# Designing a minibinder for a Pseudoalteromonas DUF4303 domain-containing protein

Target sequence: MLDTKNFEKTLYQDTKKAFKNIIQKFGNDLYVMGFYHTGSYSLLPMFNTLSGLKKVFEEEYSNDVSSFYLAKWNPEDYPTLEDYSEYFDETTLECQKLENSIDLFQSDIEAMDNWHQWLTTMEKVLIQLDAEGIFSNCIEREKITLAILAL

Starting binder: VSASFFAILINLNDDGELQRVIVIRFDDDDDDDDDDDDVVVVVEDDDGDVVVSRVSAASFSSALEALDSYTGNDEEDLELILS

The two are predicted to dock like this:
Amino acid sequence: MLDTKNFEKTLYQDTKKAFKNIIQKFGNDLYVMGFYHTGSYSLLPMFNTLSGLKKVFEEEYSNDVSSFYLAKWNPEDYPTLEDYSEYFDETTLECQKLENSIDLFQSDIEAMDNWHQWLTTMEKVLIQLDAEGIFSNCIEREKITLAILAL
Amino acid sequence: VSASFFAILINLNDDGELQRVIVIRFDDDDDDDDDDDDVVVVVEDDDGDVVVSRVSAASFSSALEALDSYTGNDEEDLELILS
Repeated sequence: MLDTKNFEKTLYQDTKKAFKNIIQKFGNDLYVMGFYHTGSYSLLPMFNTLSGLKKVFEEEYSNDVSSFYLAKWNPEDYPTLEDYSEYFDETTLECQKLENSIDLFQSDIEAMDNWHQWLTTMEKVLIQLDAEGIFSNCIEREKITLAILAL
Repeated sequence: VSASFFAILINLNDDGELQRVIVIRFDDDDDDDDDDDDVVVVVEDDDGDVVVSRVSAASFSSALEALDSYTGNDEEDLELILS
């Protein structure tokens, strides 16, 4: 029973600002953009570059091929972890409002439904920005994966 | 059985249509070293057609490899990085 209207609006505004700057700075080196779901009603902006992946793979995993996909898809390893999170102060406030609005005695089914609505809002923002062309403005859209990761 | 990781991918297929891929790894509450966690992949295309697949993953890294196979750039990045 979440009211996600203000969260969606705020997330869209904060994400658009942050991601335009990320795309301008890193360009076609980007391979993933989206959100890292870090806890109950908590998120960070998330992105990584092929250069960042190469660095972590060499430095943290010694180029061990069996660890490549861990380096590629675990946001905790990204050299950019928490970068651009300062754009999301208003989103963080909205997430806290949503978490605080939850009925203390909600059922497990209600809890899952509320969490699903929160995640669906994050998907909706990414889909809207994609439809607006932000991820194909001077970069190759097919090389970027849009994702929400909870690892 | 509980989920140990969760990913939502928002892909564009070759026709430019949205394809939503959900990858869920469930912890198998099992003491055996050889037992695999289940990875469930749900692919929903723009028409709302849904395909559900189940893949055994021996490790967290194998589950992420399964995730990568749905990105469209799967093995190219490894080859590029190693070159």

All structures and binding effects here are computed predictions, not measurements.

## The binder's helices

What do L64I, D77E and L82S do to the starting binder, our first incumbent?

Prediction: The candidate performs about the same in silico, so the incumbent stays. Like the leucine, I64 lies against target Y69, L70 and W73, and E77 keeps the salt bridge to target K72. Position 82 loses only a glancing contact. Similar side chains appear to do similar jobs here.

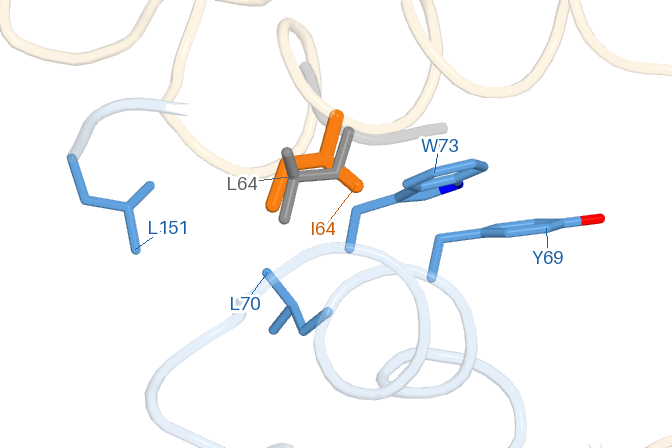
L64I beside target Y69, L70, W73 and L151, with the old side chain gray, the new one orange and target residues blue. The close-ups each come from a single predicted structure, whose polar contacts are dashed; the text goes by what most predictions agree on, which may be fewer bonds.

What if the charge at 77 is reversed, with D77K alongside L80I?

Prediction: Computed binding hardly moves, and neither substitution is kept. K77 gives up target K72 and L50 for F68 and Y69, while I80 settles against target L53, K54, F57 and F68. New packing may offset the lost salt bridge.

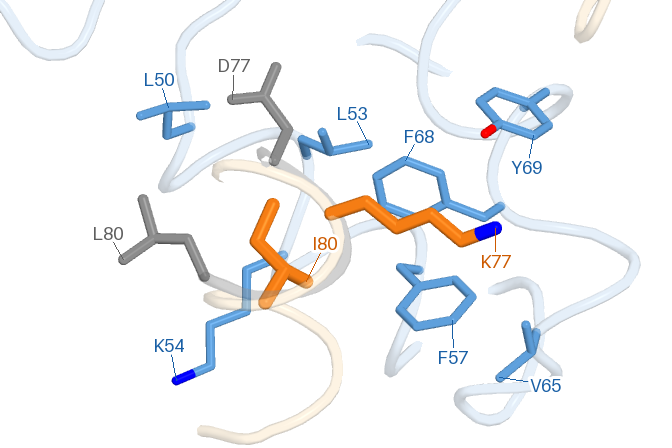
D77K and L80I among target L50, L53, K54, F57, F68 and Y69.

## The first strand and its surroundings

How does the binder fare with N11I in its first strand and F60V in its first helix?

Prediction: It underperforms badly in silico and is dropped. N11 only grazes the target, whereas F60 covers target L70 and L151. The candidate cannot be placed reliably on the target, so contacts cannot tell us which substitution is responsible.

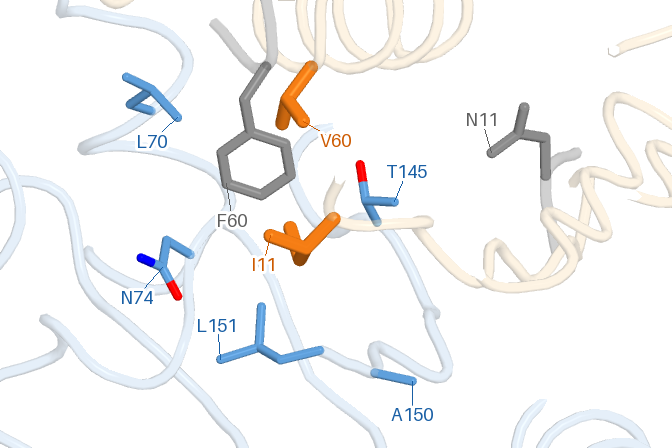
F60V and N11I near target L70, T145 and L151.

And A7L with L12D, both in that strand?

Prediction: This pair is computed to be strongly unfavorable and is discarded. In the incumbent, A7 skims target I148 and L149, and L12 rests on target R141. Aspartate might seem a natural partner for arginine, but no trustworthy complex emerges to show what either new residue does.

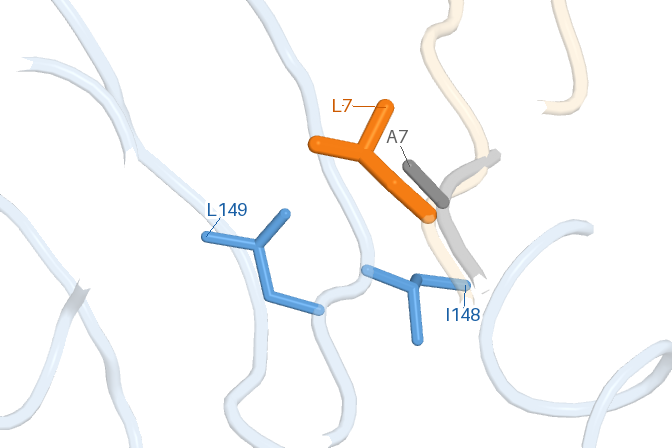
A7L next to target I148 and L149.

Suppose one side chain grows and another shrinks: what follows from A3I and L9A?

Prediction: The candidate is predicted to bind more tightly and becomes the incumbent. Alanine 3 has no lasting contact, but isoleucine reaches target W115, a plausible hydrophobic gain. A9 brushes target T145, L146 and A147 just as leucine does. Binder N11 also gains a hydrogen bond to target T145, and binder E76 a salt bridge to target K143, so the credit cannot be assigned.

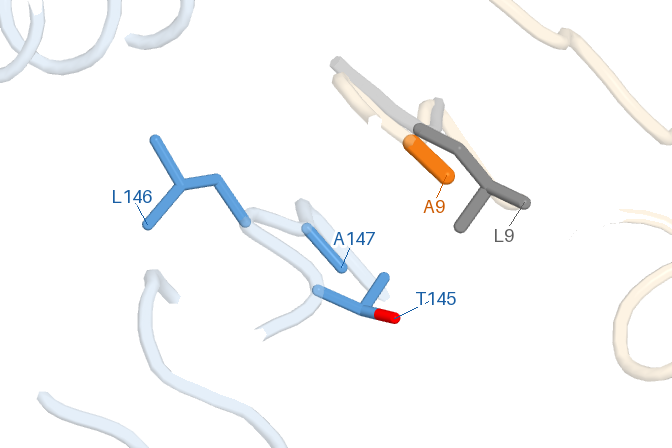
L9A opposite target T145, L146 and A147.

What about exchanging one hydrophobic residue for another, with F5I and I8M?

Prediction: Together they are predicted to diminish binding, and the incumbent stands. Position 5 shifts from target L151 to L119, while M8 preserves the contacts with target E123 and I148. Binder F60 and L64 both lose target L70, so disturbed helix packing may contribute.

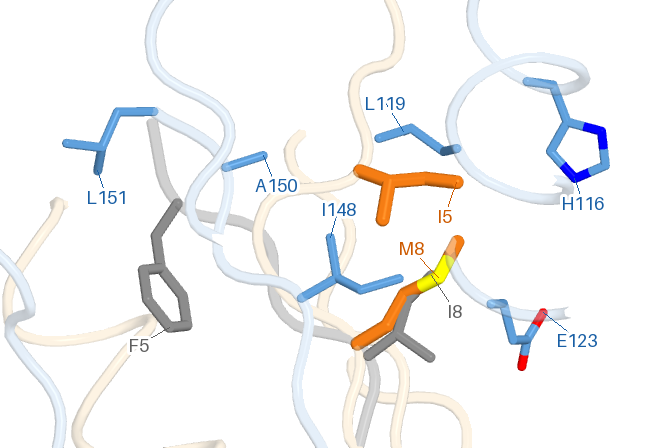
I8M and F5I with target L119, E123, I148 and L151.

How does A7L behave when its partner is N11T?

Prediction: The two designs are roughly level in silico, so nothing is adopted. L7 packs against target L149, but T11 loses the hydrogen bond to target T145. Leucine can evidently fit at 7. That casts suspicion on L12D in the earlier pairing, although the incumbent has since changed.

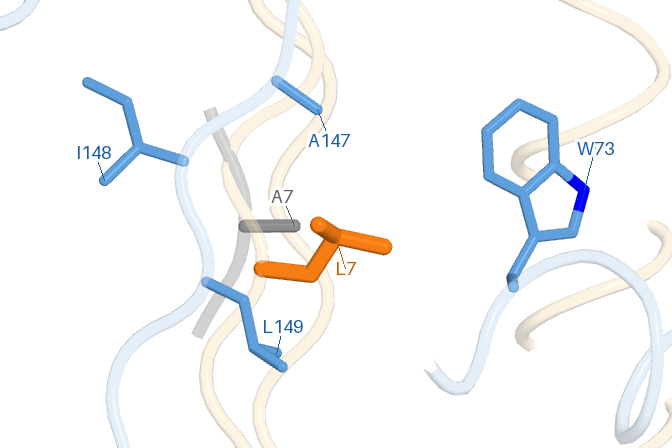
A7L beside target W73, A147, I148 and L149.

What happens when F5I is combined with L67K?

Prediction: Far weaker binding is predicted, and the candidate is rejected. It has no dependable binding position. Since F5I still gives a modelled complex when paired with I8M, L67K is the likelier problem. L67 lies against target W73, where a charged lysine may be a poor substitute for hydrophobic packing.

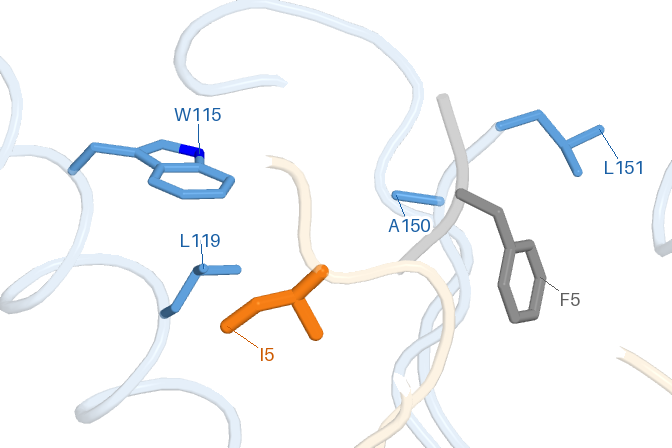
F5I, laid onto the incumbent's pose, near target W115, L119, A150 and L151.

Where do I10F and N11A take the design?

Prediction: The pair is computed to be about neutral and is not retained. F10 keeps the packing with target I127 and the backbone pairing with L146, and adds packing with target E123 and L146. Hydrogen bonds from position 10 to target R141 and from 11 to target T145 disappear, perhaps cancelling that gain.

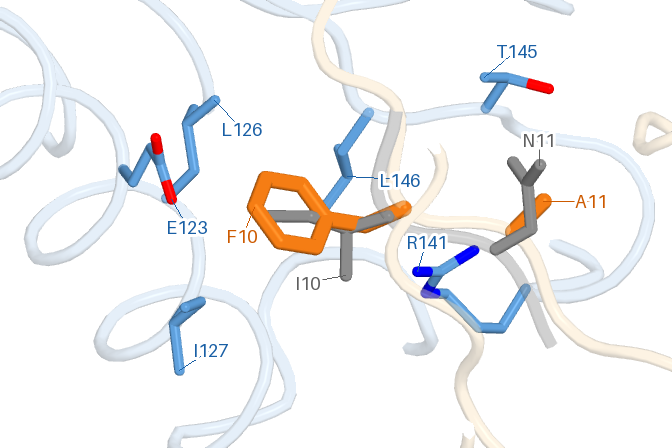
I10F and N11A among target E123, I127, R141, T145 and L146.

What is the effect of I3V, together with E76H in the second helix?

Prediction: Modelled binding is essentially unchanged, and the incumbent remains. V3 no longer reaches target W115. H76 stays against target L50 but loses the salt bridge to K143. Neither lost contact seems essential, which cautions against crediting the earlier gain to I3 alone.

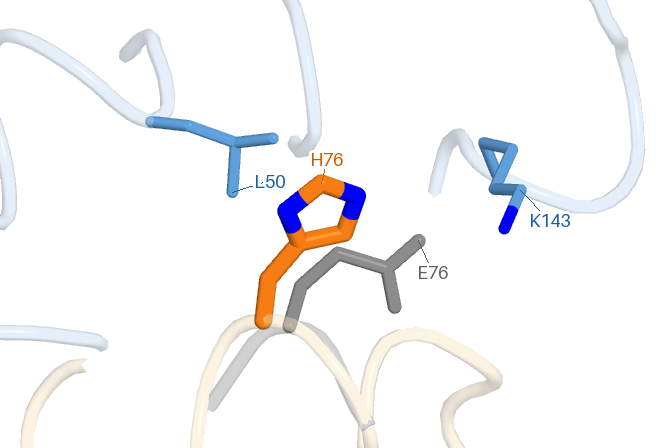
E76H with target L50 and K143.

Now consider A7Y with I10V: how does the strand respond?

Prediction: The candidate is computed to be highly unfavorable and is set aside. Tyrosine adds much bulk where alanine skims target I148 and L149, and valine shortens the side chain that meets target I127. Crowding or lost packing could be involved, but the modelled complex is too uncertain to say.

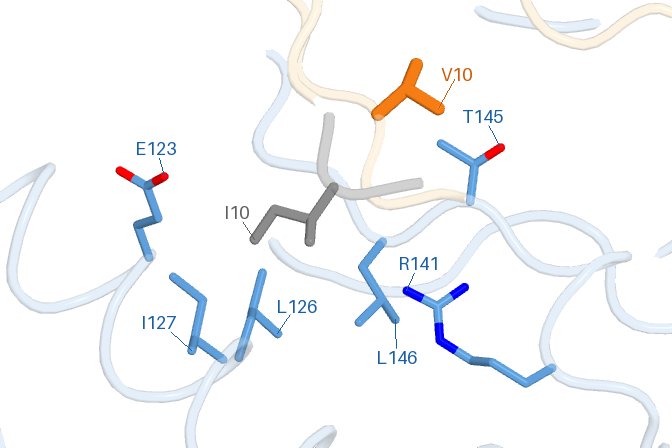
I10V, laid onto the incumbent's pose, near target E123, L126, I127, R141 and L146.

What comes of swapping two isoleucines for their isomer, with I8L and I10L?

Prediction: This candidate outperforms the incumbent in silico and replaces it. Both leucines keep the backbone hydrogen bonds that pair the strand with target I148 and L146. Yet L8 loses its packing against target I148 and L10 against I127, while binder N11 gains packing with target T145. These contacts do not readily explain the improvement.

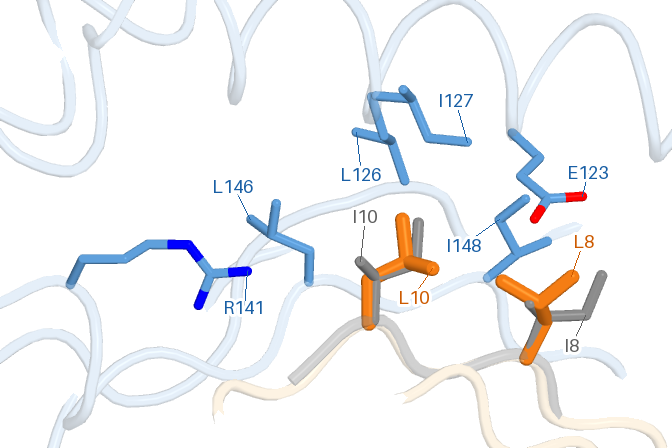
I10L and I8L facing target E123, I127, R141, L146 and I148.

## Polar contacts around the interface

How does D77E do in the company of A7V?

Prediction: The candidate is predicted to bind more weakly and is not kept. V7 gains target L149, and E77 holds the salt bridge to target K72 while moving from F68 to L50. Binder N73 loses its hydrogen bond to the backbone of target K143. That may matter, but D77E also appears in a neutral candidate, so it cannot simply be blamed.

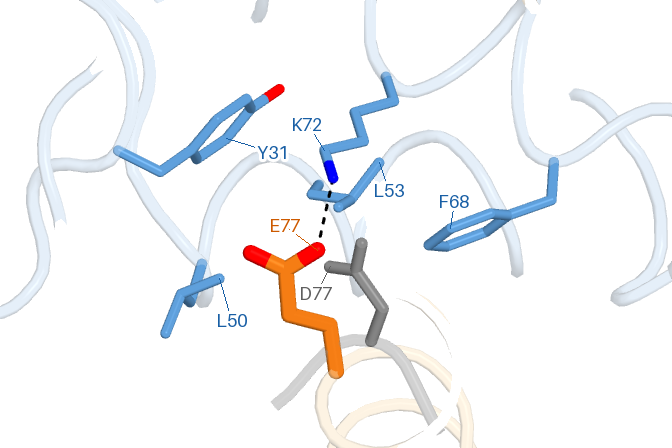
D77E among target Y31, L50, L53, F68 and K72.

What if L8K and R20M move a positive charge from the second strand to the first?

Prediction: A steep loss of binding is predicted, so the incumbent holds. K8 takes over the salt bridge to target E123, which M20 hardly reaches. Meanwhile binder L10 loses its hydrogen bond to target R141, and binder F60 leaves target L70. Salt bridges to the same partner are apparently not interchangeable, perhaps because lysine is costly to bury at position 8.

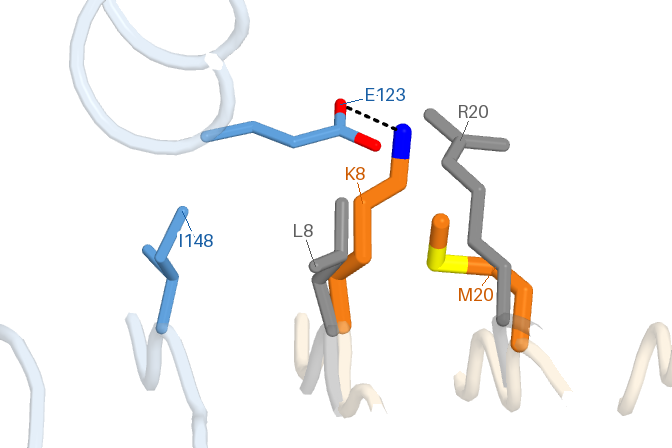
L8K and R20M beside target E123 and I148.

What do two conservative substitutions, I3L and D68E, bring?

Prediction: They underperform in silico and are left behind. L3 still meets target W115, and E68 retains the salt bridge to target K72 and the hydrogen bond to W73. However, binder positions 68 and 64 both stop packing against target W73. The longer acid may loosen the helix's fit, though it is not tested alone.

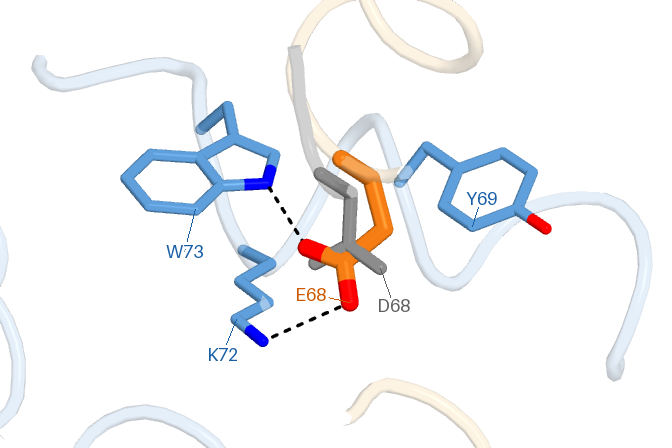
D68E against target Y69, K72 and W73.

How does the interface take L12R, N73R and D77H together?

Prediction: The trio is predicted to boost binding, and all three enter the incumbent. R12 still packs against target R141 and adds a salt bridge to D130. Binder R73 preserves the asparagine's packing and hydrogen bond with target K143. H77 trades the salt bridge to target K72 for a hydrogen bond and lies against target Y31 and L50. Both arginines sit near positive charges, so the new interactions presumably outweigh some repulsion, but no substitution is isolated.

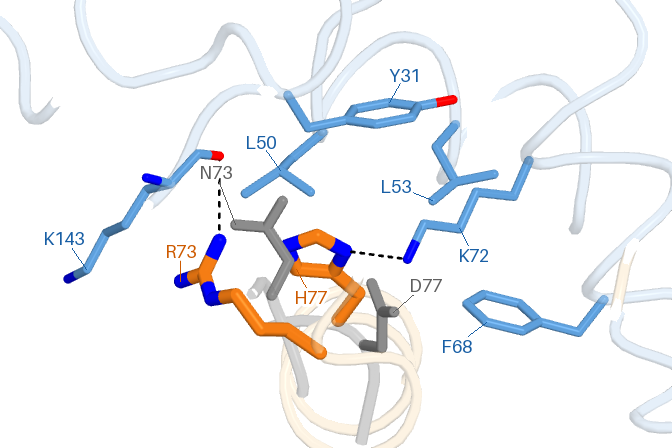
D77H and N73R with target Y31, L50, K72 and K143.

## The start of the first strand

What do S2R and F6Y change?

Prediction: Computed binding stays much the same, and neither is adopted. Position 2 makes no persistent target contact as serine or arginine. Y6 reproduces the phenylalanine's packing against target W115 and L119 and its backbone bond to A150, suggesting that the added hydroxyl matters little.

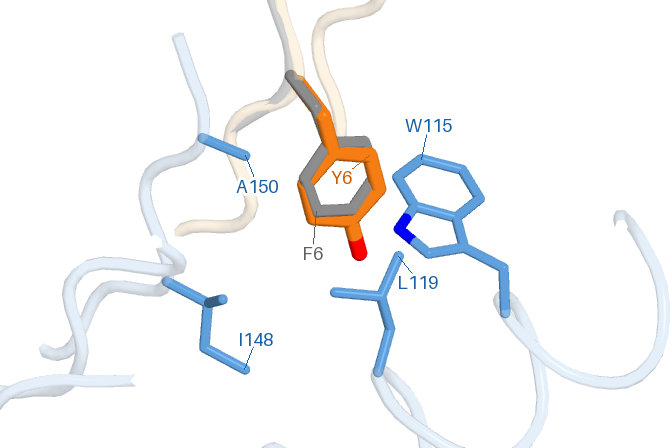
F6Y near target W115, L119, I148 and A150.

And if F6Y is paired with F60R?

Prediction: The candidate roughly matches the incumbent in silico and does not displace it. Y6 keeps its contacts and adds target I148. R60 loses target L151 but still lies against L70, perhaps through the hydrocarbon part of its long side chain. An aromatic ring at 60 therefore seems dispensable here.

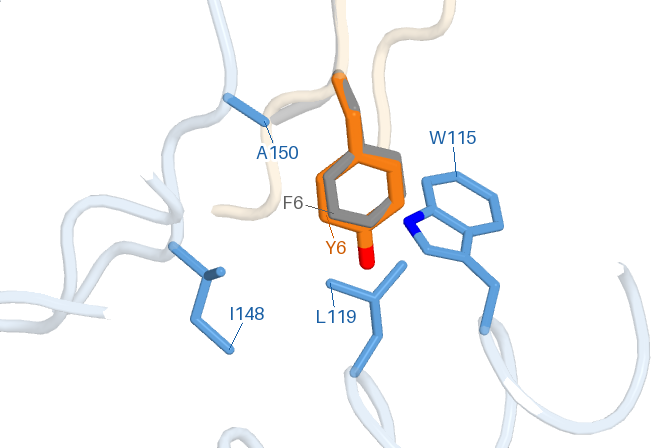
F6Y with target W115, L119, I148 and A150.

## What the target wants

The best design carries A3I, I8L, L9A, I10L, L12R, N73R and D77H. It is predicted to bind far more tightly than the starting binder, with a confidently modelled interface.

Final binder: VSISFFALALNRNDDGELQRVIVIRFDDDDDDDDDDDDVVVVVEDDDGDVVVSRVSAASFSSALEALDSYTGRDEEHLELILS

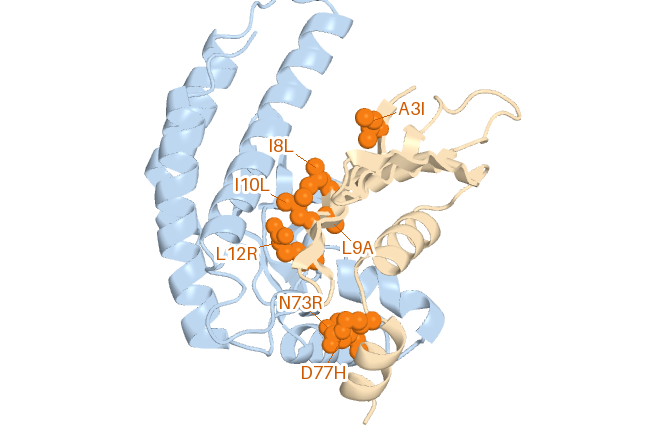
The whole final complex, with the target pale blue, the binder pale orange and side chains that differ from the start as orange spheres.

The predictions favor a binder strand whose positions 6, 8 and 10 pair with the backbone of target A150, I148 and L146. Phenylalanine or tyrosine suits 6, against target W115 and L119, and leucines at 8 and 10 are preferred as a pair. Binder F5 covers target L151, while arginines at 12 and 20 meet target D130 and E123.

On the first helix, the predictions favor hydrophobic residues at 64 and 67 against target W73, with aspartate at 68 bridging to target K72. Position 60 accepts phenylalanine or arginine against target L70. On the second helix, binder L78, I81 and L82 gather around target F57. Position 77 tolerates varied chemistry, with histidine in the best design.

The combinations computed to be most harmful are N11I with F60V, A7L with L12D, F5I with L67K, A7Y with I10V, and L8K with R20M. Although each was tested only as a pair, the predictions counsel particular caution about lysine at 8 or 67 and an acid at 12.